# Reading an antibody interface with Drosophila TMA16

The target is the Drosophila melanogaster translation machinery-associated protein 16 homolog: MTNLRKELEKCKHPNSRKTKALGKKARRQNNKHKVRLGHAIKSNITGEKLSWFLGQIDEGRTEPLRPQELEDLIELYFTRFDEELEQINLKQSIGKHRANQHAARKDVITMTLEKERNEFRTGGLELMNLCDPLKLKMLRDWDGSALSVQHLKLDLVSYNMLQRLKEQSKKKETSEQMET

The starting binder is an antibody Fv with heavy and light variable domains: VH: EVQLVETGGGVVQPGRSLRLSCAASGFTFSRYGMHWVRQAPGKGLEWYAVISYDGSRKYYARSVKGRFTISRDNSKNTLYLQMNSLRAEDTAVYYCAKDLPTVGMDVWGQGTTVTVSS VL: DVVMTQSPLSLSVTLGQPASISCRSSQSLVNTNGNTYLNWFQQRPGQSPRRLLYEVSNRDSGVPDRFSGSGSGTDFTLKISRVEADDVGVYYCMQGTRYPYTFGQGTKLEIK

The site runs along a target helix carrying Q87, L90, K91, S93 and I94, then into a basic loop containing K96, H97, R98, Q101 and H102. The heavy chain covers the end of the helix and much of the loop, while the light chain meets the earlier helical turns and H102. Residues are numbered sequentially along each chain, not by an antibody convention.

Every structure and binding outcome here is computed, and nothing has been measured. Each round makes substitutions in the parent, meaning the best design so far.

## Heavy CDR-H1 and CDR-H2, with light CDR-L1

Round 1. Is heavy S52D with light N33L expected to improve on the starting design or fall behind it?

Prediction: It falls behind. Heavy S52 sits against target S93 and I94, while light N33 only grazes target H102. The variant has no reliable placement on the target. A charge beside hydrophobic I94 may be costly, but the two substitutions cannot be judged separately.

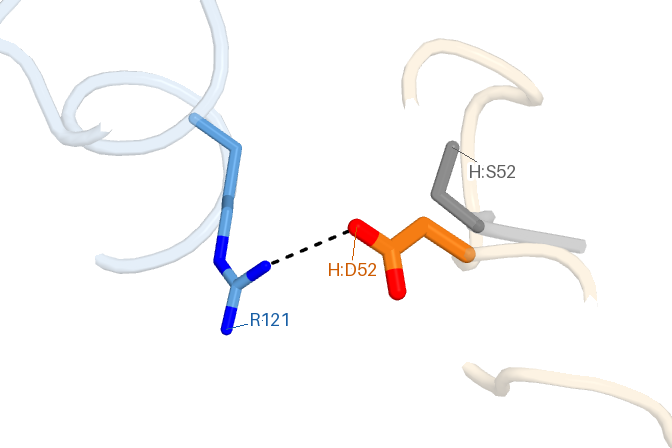
Heavy S52D is shown with the old binder overlaid on the new pose, the old side chain in gray, the new one in orange and target R121 in blue. Throughout, dashed lines are the polar contacts of just the one model drawn; the description keeps to bonds found in a majority of the models.

Round 2. True or false: heavy Y32N with light N33S weakens predicted binding.

Prediction: False; binding barely shifts, and the parent stays. Heavy Y32 rests against target H97, so the result suggests that its ring is dispensable. The variant's pose is too uncertain to show what either new side chain does.

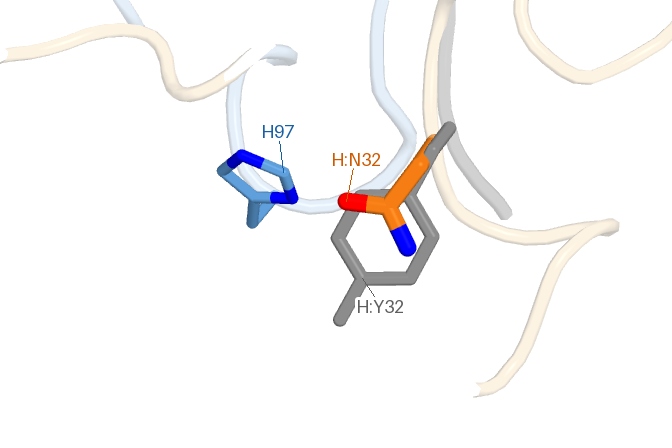
Heavy Y32N is shown with target H97.

Round 3. True or false: heavy V50R with light N33A changes modelled binding very little.

Prediction: False; binding deteriorates, and the pair is dropped. Heavy V50 lies against target L90 and I94, a hydrophobic patch that probably suits a long, charged arginine poorly. That remains an inference, since no dependable pose emerges and light N33 changes too.

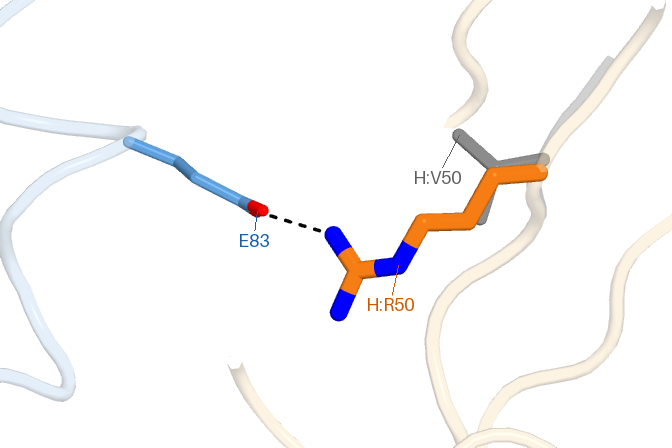
Heavy V50R is shown with target E83, the old binder overlaid on the new pose.

Round 4. Is the variant with heavy R57N and light N33D expected to hold the target more tightly?

Prediction: Seemingly yes, and it becomes the parent. Heavy R57 lies across target N89, L90 and S93, whereas the shorter asparagine concentrates on S93 and hydrogen-bonds to it. Light D33 settles against target H102, which N33 only grazed. Meanwhile, heavy V50 loses touch with target L90, and heavy Y53 with target S93. Both substitutions make the binder less positive, which may suit this basic site, but neither can claim the gain alone.

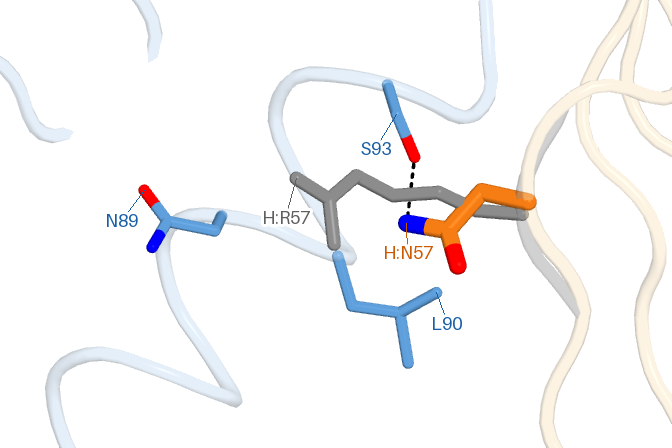
Heavy R57N is shown with target N89, L90 and S93, the old binder overlaid on the new pose.

Round 5. For predicted binding, is heavy S52R with heavy N57R an improvement or a regression?

Prediction: A large regression. In the parent, heavy S52 touches target I94 and heavy N57 hydrogen-bonds to target S93. Two arginines plausibly crowd the end of the helix and repel each other, although the variant cannot be placed well enough to check.

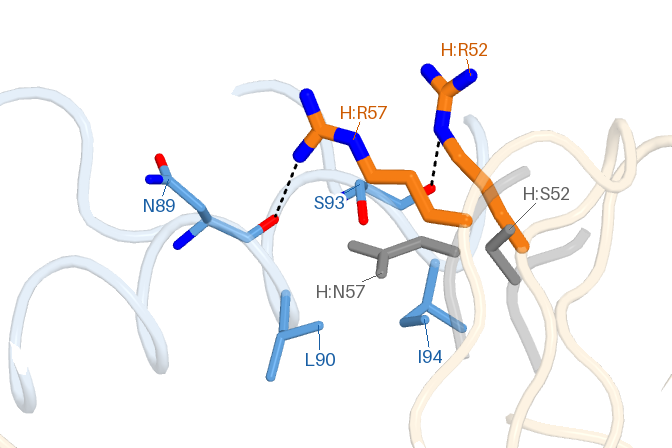
Heavy S52R and N57R are shown with target N89, L90, S93 and I94.

Round 6. True or false: heavy N57R with light D33Q makes a weaker binder in the model.

Prediction: True, and much weaker. The pair replaces the side chains meeting target S93 and H102, and no trustworthy pose results. This round and the previous one both restore heavy R57, which suggests that asparagine fits better there, though neither tests it alone. The parent keeps heavy N57 and light D33.

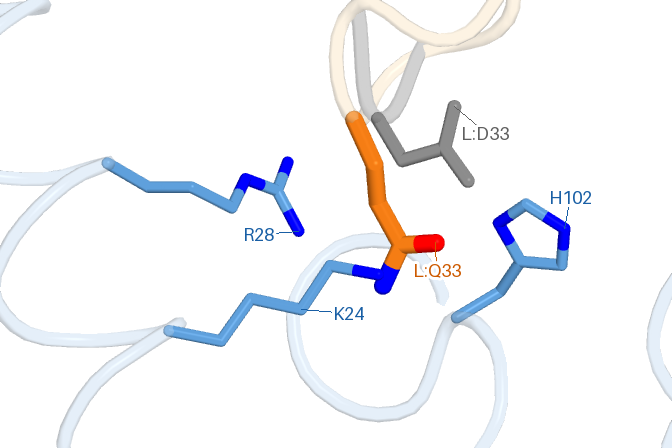
Light D33Q is shown with target K24, R28 and H102, the old binder overlaid on the new pose.

Round 7. True or false: heavy R31S with light N31F leaves computed binding nearly unchanged.

Prediction: False; binding improves, and both substitutions carry forward. Heavy S31 gives up the arginine's hydrogen bond to target H97 but stays against target K96, keeping a backbone-to-backbone hydrogen bond that needs no long side chain. In the parent, light N31 only skims target K91 and H102, whereas phenylalanine lies against target I88 and H102. The gain may come from this aromatic packing, from removing a positive charge beside K96, or from both.

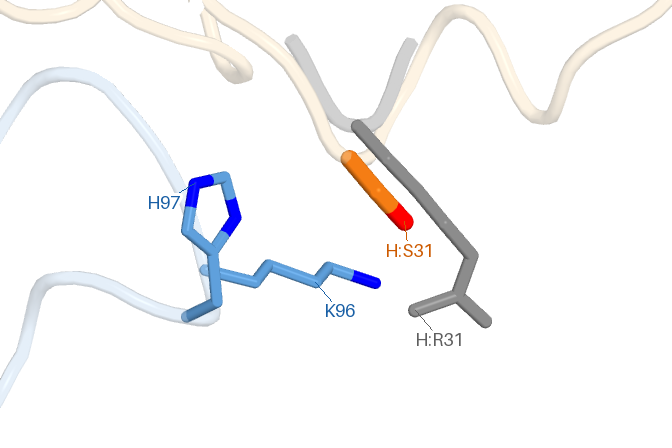
Heavy R31S is shown with target K96 and H97.

## Light CDR-L3 and heavy CDR-H3

Round 8. Does light Y99N give a tighter predicted grip?

Prediction: Seemingly not; the grip loosens greatly, and the tyrosine stays. Light Y99 leans on target L90 and K91 and makes a backbone hydrogen bond to target Q87. The variant has no convincing pose. Because this substitution comes alone, the loss belongs to it, probably because a small amide cannot replace the ring's broad surface against the helix.

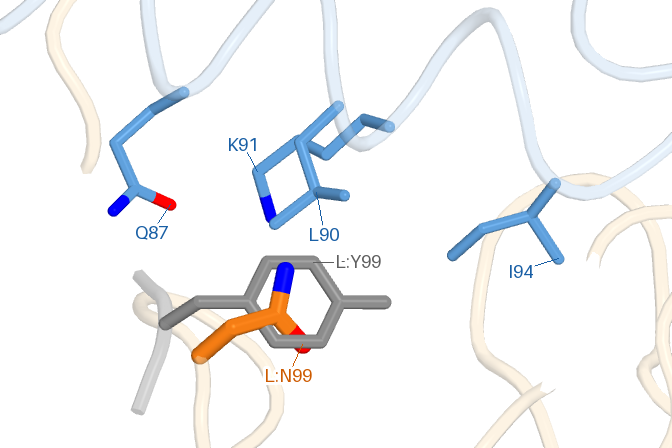
Light Y99N is shown with target Q87, L90, K91 and I94.

Round 9. In modelled binding, is heavy V103M a step up or down from the parent?

Prediction: A slight step down, so it is not kept. Heavy V103 has no lasting contact with the target, while methionine reaches target K91 and H102. Heavy P101 gains a backbone hydrogen bond to target Q101, and light F31 trades target I88 for K91. However, light T32 loses its hydrogen bond to target E84, and heavy S31 its packing against target K96. The added bulk may disturb slightly more than it supplies.

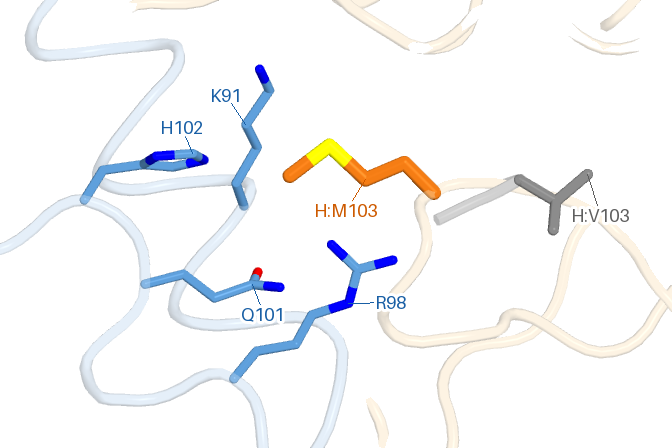
Heavy V103M is shown with target K91, R98, Q101 and H102.

Round 10. True or false: heavy V103A is expected to weaken binding.

Prediction: False; binding hardly moves, and the parent stands. Alanine just brushes target R98. Contacts appear elsewhere, including a hydrogen bond from heavy Y32 to target H97, without a net benefit. Valine apparently offers the target little that trimming could take away.

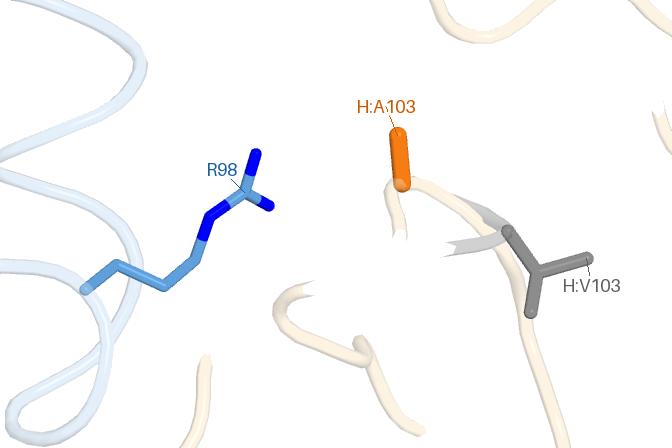
Heavy V103A is shown with target R98.

Round 11. True or false: heavy V103E makes little difference to predicted binding.

Prediction: False; binding improves, and this variant becomes the parent. Where valine has no steady partner, glutamate lies along target K91 and forms salt bridges with both K91 and R98. Heavy P101 also gains a backbone hydrogen bond to target Q101, and light F31 meets target K91. Methionine brings those same neighboring gains without helping, so the negative charge is the likelier explanation.

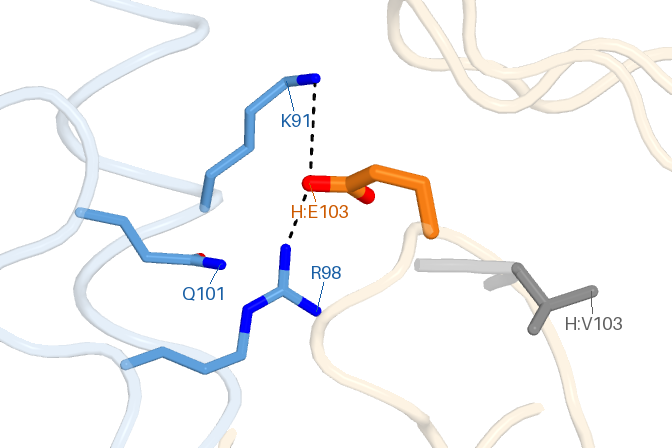
Heavy V103E is shown with target K91, R98 and Q101.

## Light CDR-L1 and heavy CDR-H2

Round 12. With light T32K and light Y37S, is the binder modelled to hold on more tightly?

Prediction: Seemingly not; its grip stays similar, and the parent is retained. Light T32 hydrogen-bonds to target E84 and touches target R105. Lysine keeps R105 but bonds to target H13 instead, while light S37 loses the tyrosine's faint contact with target H102. Elsewhere, heavy E103 gains a hydrogen bond to target Q101 and light F31 leaves target K91, among other shifts that appear to cancel.

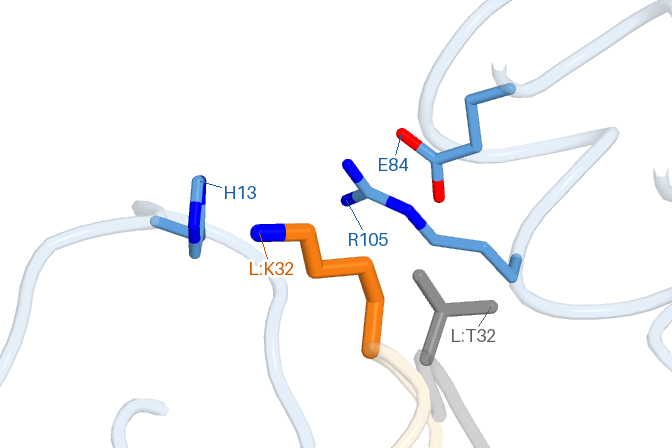
Light T32K is shown with target H13, E84 and R105, the old binder overlaid on the new pose.

Round 13. Is heavy V50M with light D33L an improvement or a regression in computed binding?

Prediction: Neither; it performs on par and is not adopted. Heavy M50 reaches target L90 as well as I94, keeping this patch hydrophobic. Light L33 gives up the aspartate's contact with target H102 and only grazes target R105. Light T32 and Y37 now hydrogen-bond to H102, perhaps compensating, though T32 loses its bond to target E84. Aspartate at light 33 thus appears replaceable in this setting.

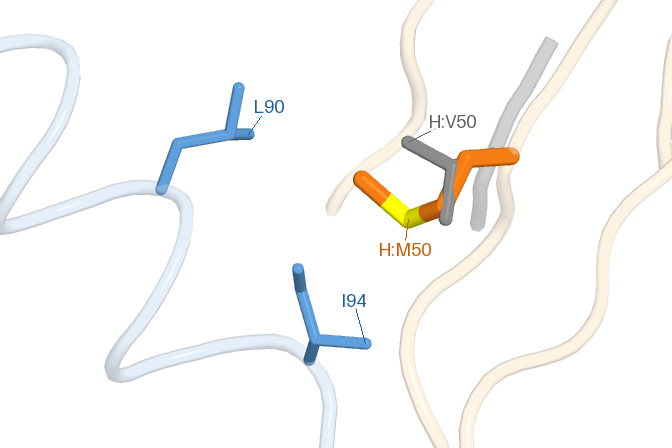
Heavy V50M is shown with target L90 and I94.

Round 14. True or false: heavy Y53D with light Y37N lowers predicted affinity.

Prediction: False; it stays about level, and the parent remains. Heavy D53 keeps the backbone hydrogen bond with target I94 and the contact with G95, and exchanges packing against target K96 for a hydrogen bond to its backbone. Light N37 lacks the tyrosine's slight contact with target H102. Heavy S31 and G33 lose their backbone bonds to the target, a loss perhaps offset by new contacts from heavy N57 and Y59 to target S93.

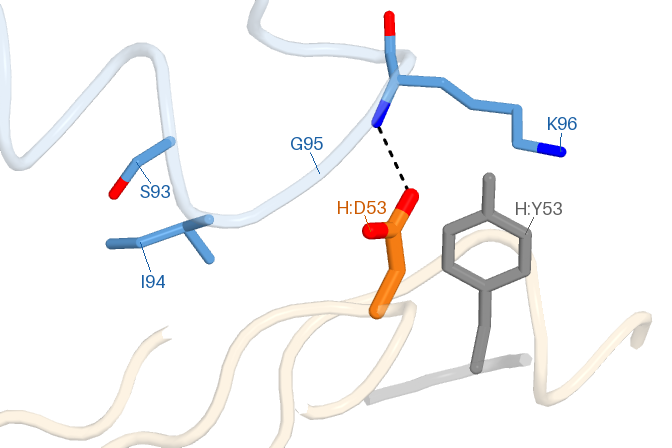
Heavy Y53D is shown with target S93, I94, G95 and K96.

## The whole interface

The best design overall is the variant from round 11: VH: EVQLVETGGGVVQPGRSLRLSCAASGFTFSSYGMHWVRQAPGKGLEWYAVISYDGSNKYYARSVKGRFTISRDNSKNTLYLQMNSLRAEDTAVYYCAKDLPTEGMDVWGQGTTVTVSS VL: DVVMTQSPLSLSVTLGQPASISCRSSQSLVFTDGNTYLNWFQQRPGQSPRRLLYEVSNRDSGVPDRFSGSGSGTDFTLKISRVEADDVGVYYCMQGTRYPYTFGQGTKLEIK

It carries heavy R31S, R57N and V103E, with light N31F and N33D. Its predicted binding is far better than that of the starting design, and its interface is modelled with moderate confidence.

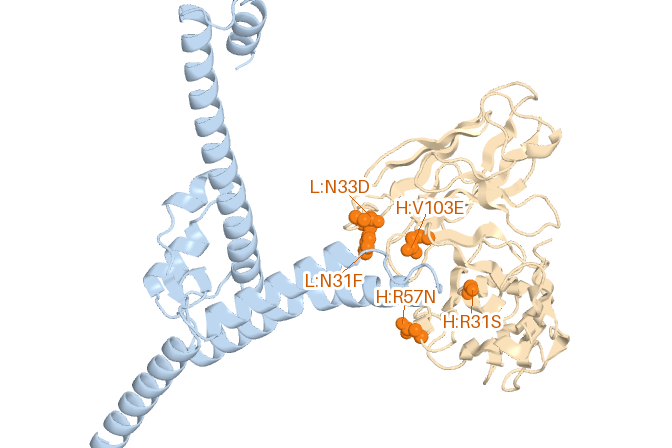
The final complex is shown with the target in pale blue, the binder in pale orange and the side chains that differ from the start as orange spheres.

What does this target want from a binder? The clearest lessons come from single substitutions: the predictions favor glutamate at heavy 103, pairing with target K91 and R98, and tyrosine at light 99, against the helix at target L90. Paired substitutions give less direct support to a compact hydrogen-bonding residue at heavy 57, an aromatic ring at light 31 and a small neutral residue at heavy 31.

Around these, the modelled interface keeps a salt bridge from heavy D99 to target R98 and backbone hydrogen bonds from heavy 31, 33 and 53 to the end of the helix and its loop. The predictions appear to favor a hydrophobic side chain at heavy 50 and a small neutral one at heavy 52, while heavy 53 and light 32, 33 and 37 tolerate some variation. They argue against replacing light Y99 with asparagine and, more tentatively, against arginine at heavy 57 or charged side chains at heavy 50 and 52, beside target I94.